Engineer: How does a small helical protein grip a site where greasy side chains sit among charges and polar loops? The target is a putative HAD-superfamily hydrolase from Streptacidiphilus.

Target sequence: MAEVGVLWDIDDTLFDYSGAERAAILEHLDALGMLAEFDSPQRAHELWSGDVEAVYERFLAGELGFQEQRRVRVALFLGRIGRTAEDPDAWFAGYLDAFTRHRRVFDDVIPALDALPGYRHGLLSNSSSRYQEDKLTAIGLRDRFSSLVCSDEIGHAKPAPEAFWAGCAALGLPPEQVVYVGDKLTTDARGALAAGLRAVWLDRRGLGGGGEVLRIDTLADLPELLRVIDFGASATVL

Starting 69-residue minibinder: MSEELRRLIRRRRAYVERVRRMLREAPRFSPEEFAELVKEAKREFRELMPDASEDGFEEFLNGLRRRLD

Backbone model:
């Protein structure tokens, strides 16, 4: 299948943001002797994760400054166990340091890539190319992909068809010979279909639905799914 | 709440809305035009968020992108 490509989303498709967040907050709390003060490790992570969304909304509304939103998150979180941080900026920096060390991909990513050596692999993201390049290099995955296309370079973001077409061009393949794999139904899967690619929705949360969109909940199922996709009369001569 | 703080909140809100629109309307711009818009957005970010870390603009932009959908 030398004439077929897979174009990958990065965040929440390859990168396990929630897992890195969980590992980081648990490590940070344990190092500070605070972990046992929560009902469970899972509960500590749920509270930390939940606090960020409300605070970030206030930041985007202009109510909080950049460092202020971090301090408010720390204060809300520690307040749940009756504590305060003497230095909230240092407290958050310790967490962020742990988060950086726990950058990781989902457990199913490397096995899936290893099972798909006959495909061209590229990346497409609605993010910064420098940020994604640095992240992928730090975890040793950058060289598994022949291309990295980000919206900051091309001036188009998913679900705009130009973003997907740029990803296909970087692979050197026409859209109908490329399968897009991403975790967002609208931005990724339906966007790719509308741009003339094939698409697989990686529904890691088990939301269900999606209609006629091909759906998996683990990349472990991707290699077999790709074998049954009909890429058309562009027959590969073995 | 001081009038100074209210003005800062309004400026930040207006700024965030301009950046959000820029990201949604990215297909309207050439790559060179979009790169220039990002550069201007970064400059304004530093004025409005002077306490932000060196990577603060990139973190902000990525956070905003995740919340466009």

Analyst: It has to cover exposed carbon while finding partners for the polar groups it buries. All structures and binding outcomes here are computed, and none has been measured.

Engineer: Binder Ser53 grazes target Phe66, while binder Glu59 packs against that ring and pairs with target Arg70. Is the S53D, E59Y variant predicted to bind more strongly?

Analyst: Yes, it appears to, and it becomes the template, the best design so far. Tyr59 lies against target Tyr56, Phe59 and Phe66, and Asp53 takes over the Arg70 salt bridge. Together they probably add aromatic packing without sacrificing the charge pair.

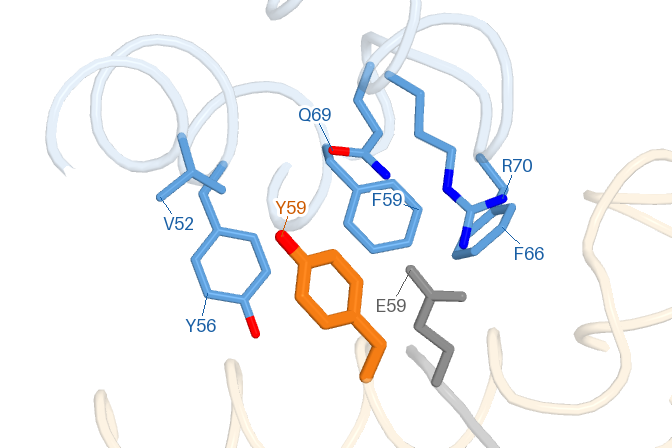
E59Y near target Tyr56, Phe59 and Phe66, with the old side chain gray, the new one orange and target residues blue. The close-ups each come from a single predicted structure, whose polar contacts are dashed; some don't hold up in repeat predictions, and the text doesn't count them.

Engineer: Next to binder Tyr59 in helix 3, Phe60 rests on target Phe59 and Leu60. Evaluate Y59R with F60M: better binder, worse or equivalent?

Analyst: A far worse binder by prediction, with no reliable placement on the target. Removing both rings and adding a charge likely spoils the hydrophobic fit.

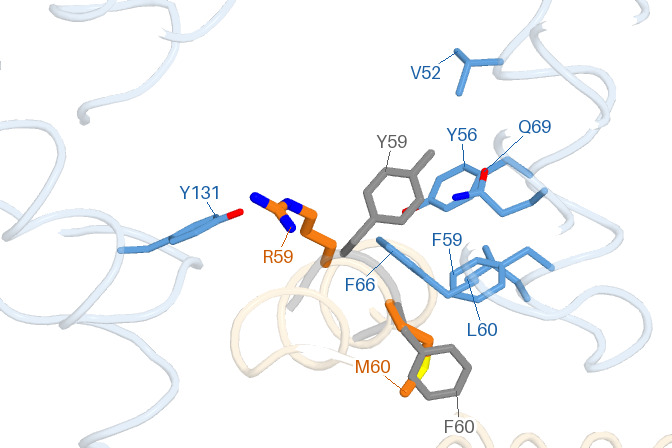
Y59R and F60M, overlaid on the template's pose, near target Tyr56, Phe59, Leu60 and Phe66.

Engineer: What happens to binding with L5R and R65L? Binder Leu5 has no lasting target contact, and Arg65 hydrogen-bonds to target Ser151 and the Asn126 backbone.

Analyst: Predicted binding goes up, and both mutations join the template. Arg5 in helix 1 pairs with target Glu68, while Leu65 packs against target Asn126 and Ser127. The new salt bridge may help, as may burying leucine in place of a charge.

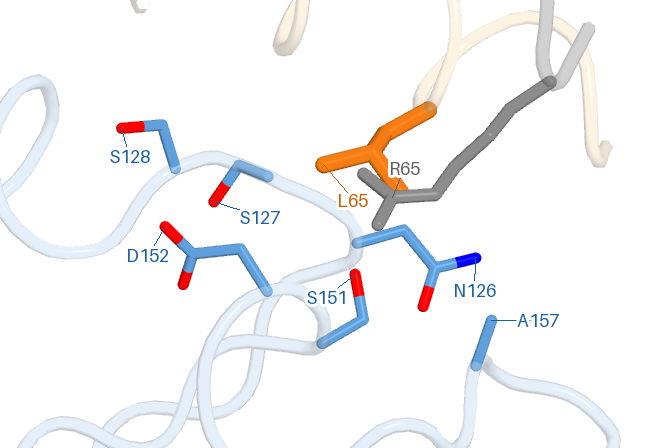
R65L beside target Asn126, Ser127 and Ser151.

Engineer: Binder Phe60 still covers target Phe59 and Leu60, and binder Arg66 brushes target Tyr56 and Asn126. Is F60Y with R66M predicted to bind more strongly?

Analyst: No, it appears weaker. Tyr60 keeps the same neighbors, and Met66 touches target Asp11. A hydroxyl may suit the greasy patch poorly, and methionine cannot balance an aspartate's charge.

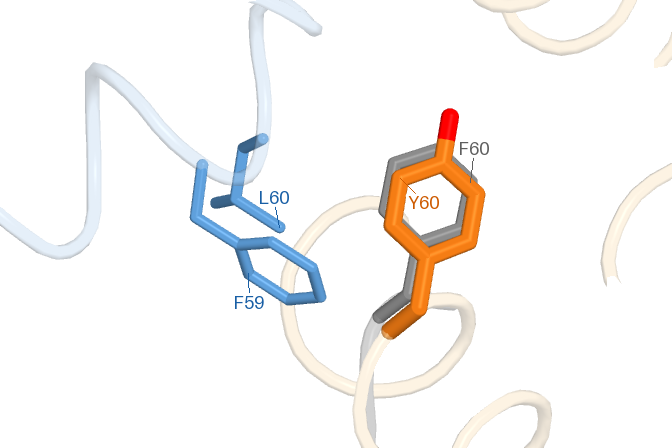
F60Y against target Phe59 and Leu60.

Engineer: Evaluate P27Q with N62K. Binder Pro27 sits against target His156, and binder Asn62 against target Ser127 and Tyr131.

Analyst: A worse binder in the model. Gln27 hardly reaches His156. Lys62 pairs with target Asp11, but binder Glu58 loses its salt bridge to target Arg130. The new charge pair apparently fails to repay the lost contacts.

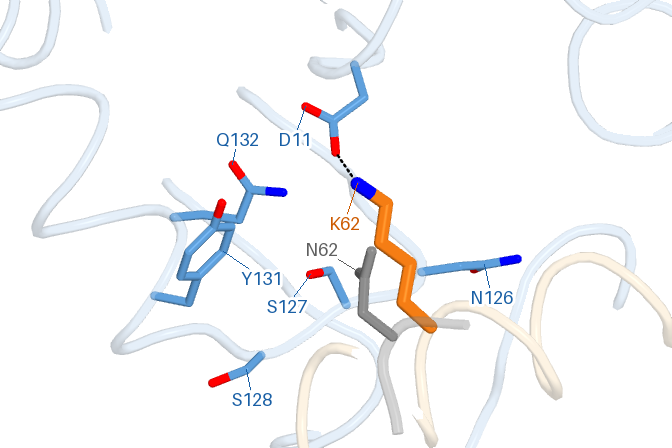
N62K near target Asp11, Ser127 and Tyr131.

Engineer: Binder Val16 touches target Leu60, and Glu54, in a binder loop, skims target Arg130. What happens with V16T and E54P?

Analyst: Binding is expected to rise, so both carry forward. Thr16, about valine's size, hydrogen-bonds to the Leu60 backbone. Pro54 makes no lasting contact but may stiffen the loop. Binder Tyr59 also gains a hydrogen bond to target Arg73, so the credit cannot be assigned.

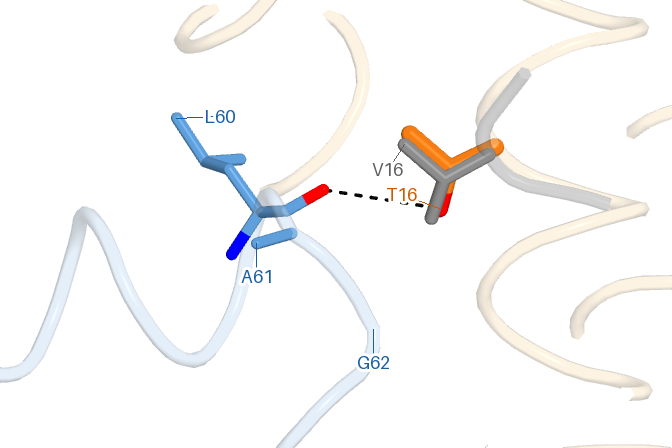
V16T beside target Leu60, Ala61 and Gly62.

Engineer: Binder Glu58 lies along target Ser128, Arg130 and Tyr131, pairing with the arginine, and binder Asn62 touches target Ser127. Is E58S with N62S predicted to bind more strongly?

Analyst: No, it appears far weaker. Ser58 hydrogen-bonds to Ser128 but loses Arg130 and Tyr131, and Ser62 only grazes the target. Serine seems too short at one or both positions.

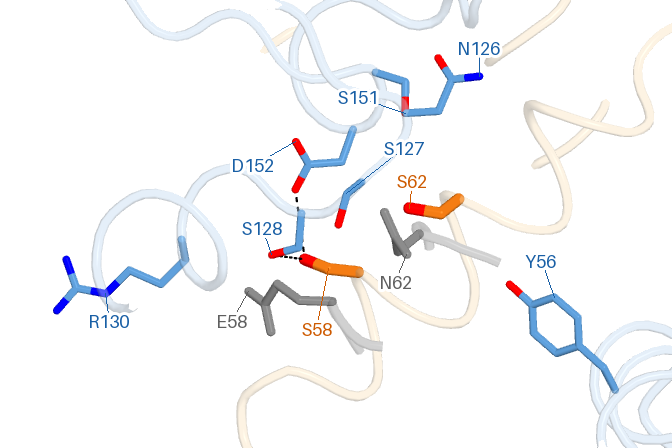
E58S and N62S near target Ser127, Ser128 and Arg130.

Engineer: Evaluate M49Y with E58S. Binder Met49, in the loop before helix 3, packs against target Phe59 and Gly65, and Glu58 has its bridge to target Arg130.

Analyst: A far worse binder, as computed. Tyr49 keeps methionine's partners, Ser58 touches target Ser127 instead, and the binder shifts, losing contacts with target Gly155 and His156. The missing charge pair or the bulkier ring could be responsible.

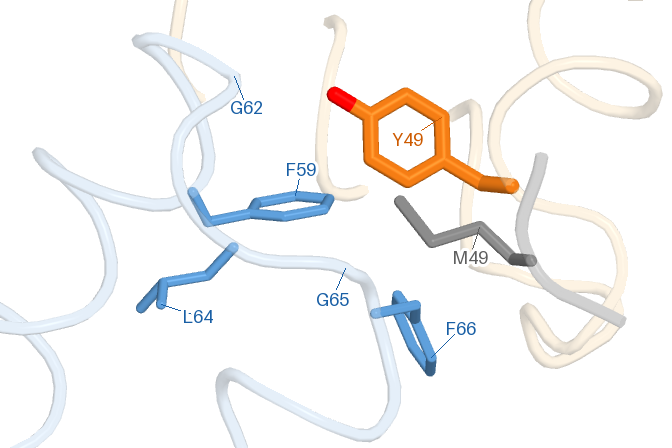
M49Y near target Phe59, Gly65 and Phe66.

Engineer: What happens with P27S and V38K? Binder Pro27 meets target His156, and Val38 in binder helix 2 just reaches target Asp152.

Analyst: Modelled binding goes down. Ser27 still touches His156 and Lys38 pairs with Asp152, but binder Phe34 leaves target Gly155. Both variants replacing Pro27 fall back, so its rigidity may matter, though neither isolates it.

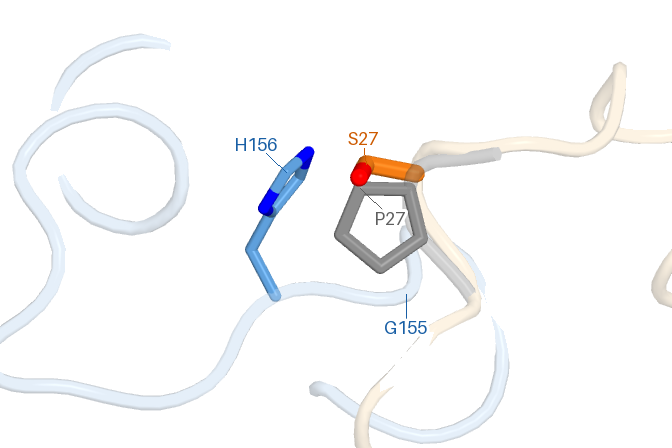
P27S beside target Gly155 and His156.

Engineer: Binder Lys39 has no regular target partner, whereas Glu58 has Arg130. Is K39A with E58S predicted to bind more strongly?

Analyst: No, it appears much weaker. Ala39 makes no lasting contact either, and Ser58 scarcely touches target Ser128. Losing glutamate's reach and charge is the likelier cause.

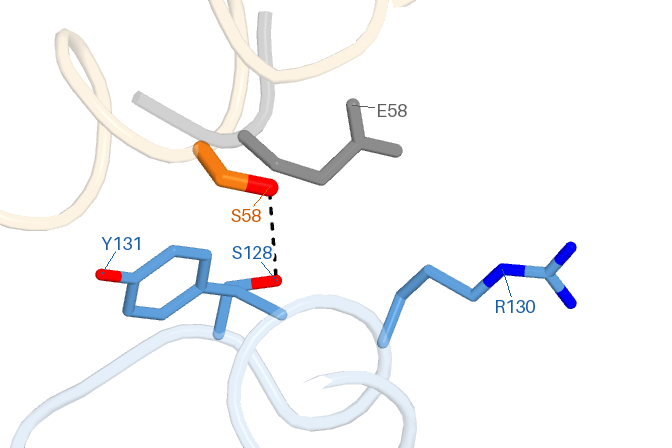
E58S near target Ser128, Arg130 and Tyr131.

Engineer: Evaluate M22R with N62S. Binder Met22 has no stable target contact, and Asn62 leans on target Ser127.

Analyst: A much worse binder by prediction, with no dependable pose. Asparagine may fit that polar loop better than serine, but Arg22 could also disturb the binder's fold.

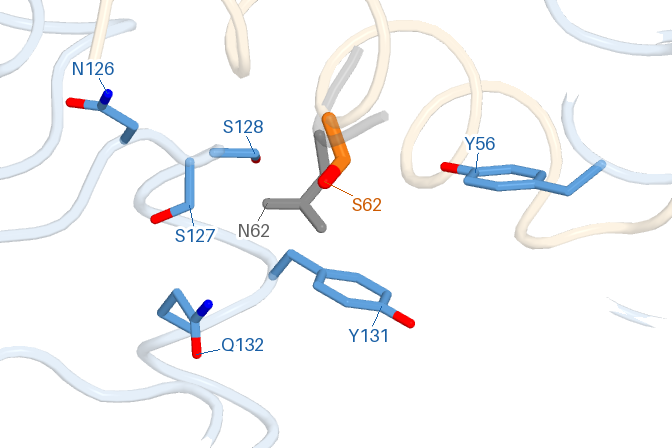
N62S, overlaid on the template's pose, near target Asn126, Ser127 and Ser128.

Engineer: What happens when K39A and M49Y come together? Binder Lys39 is clear of the target, and Met49 covers target Phe59 and Gly65.

Analyst: Predicted binding goes down. Both positions keep their contact patterns, though binder Tyr59 loses its bond to target Arg73, so the cause is unclear. Each mutation fares much worse when paired with E58S, which points to Glu58 as important.

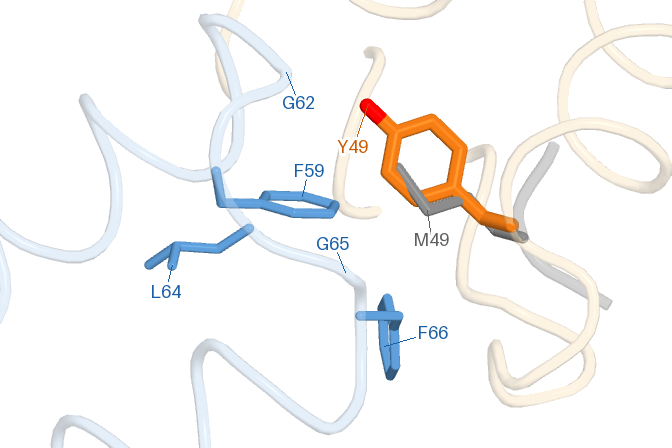
M49Y beside target Phe59, Leu64 and Gly65.

Engineer: Binder Asp53 touches target Phe66 and pairs with Arg70, while binder Tyr59 packs among the target's rings and bonds to Arg73. Is D53E with Y59F predicted to bind more strongly?

Analyst: No, it appears far weaker. Glu53 keeps the salt bridge and binder Phe59 keeps the packing, but without a hydroxyl the Arg73 bond goes. Binder Glu58 also loses target Arg130. Milder setbacks lose the Arg73 bond too, so it is probably only part of the explanation.

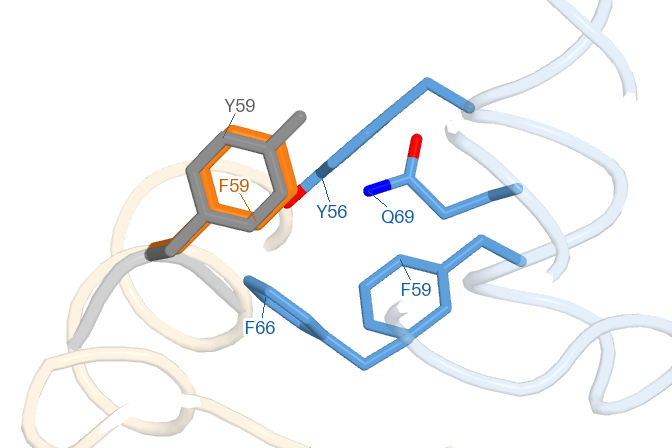
Y59F, with the old binder overlaid on the new pose, among target Tyr56, Phe59 and Phe66.

Engineer: Evaluate R5N with R67K. Binder Arg5 holds target Glu68 and the Glu63 backbone. Binder Arg67 pairs with target Glu53 and Glu57 and lies across Tyr56 and Leu60.

Analyst: A far worse binder in the model, which finds no convincing pose. Asparagine lacks the charge, and lysine lacks arginine's broad, flat tip for bridging two acids. Either could account for it.

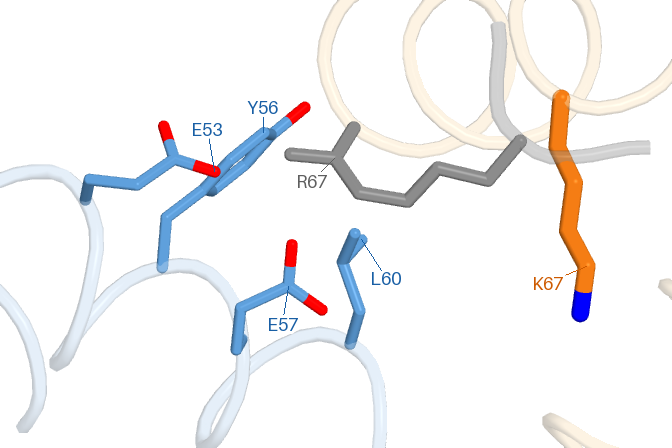
R67K, overlaid on the template's pose, near target Glu53, Tyr56 and Glu57.

Engineer: What happens with F60Y and N62T? Binder Phe60 rests on target Phe59 and Leu60, and Asn62 on target Ser127.

Analyst: Expected binding drops steeply, and the pose is uncertain. The hydroxyl may again be unwelcome, and branched threonine may strain helix 3 or fit the target loop badly.

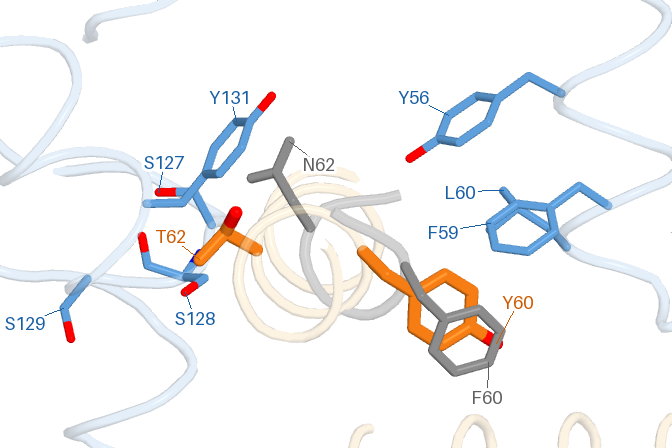
N62T and F60Y, overlaid on the template's pose, near target Phe59, Leu60 and Ser127.

Engineer: Which design is best overall?

Analyst: The template carrying L5R, V16T, S53D, E54P, E59Y and R65L. It is predicted to bind far better than the start, with a confidently modelled interface.

Final sequence: MSEERRRLIRRRRAYTERVRRMLREAPRFSPEEFAELVKEAKREFRELMPDADPDGFEYFLNGLLRRLD

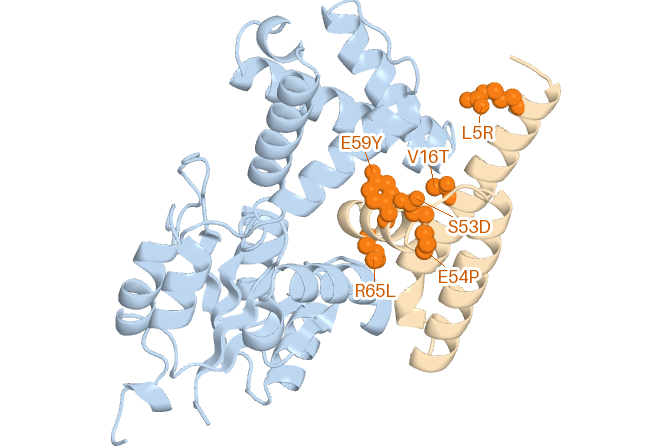
The final complex, with the target pale blue, the binder pale orange and side chains that differ from the start as orange spheres.

Engineer: What does this target want from a binder?

Analyst: The predictions favor binder Tyr59 and Phe60 over the target's Tyr56, Phe59, Leu60 and Phe66 patch, with flexible Met49 alongside. Around that core they favor matched charges: binder Glu58 with target Arg130, Asp53 with target Arg70, Arg5 with target Glu68, and Arg67 with target Glu53 and Glu57. Binder Thr16 supplies a hydrogen bond to the target backbone, Asn62 and Leu65 fit against target Ser127, and Pro27 meets target His156.

The mutations come in pairs, so single-position lessons are inferences. The clearest is to avoid serine at binder position 58. The predictions also discourage replacing Asn62 or Pro27, adding or removing hydroxyls on the core rings, and chasing new salt bridges at the expense of existing contacts.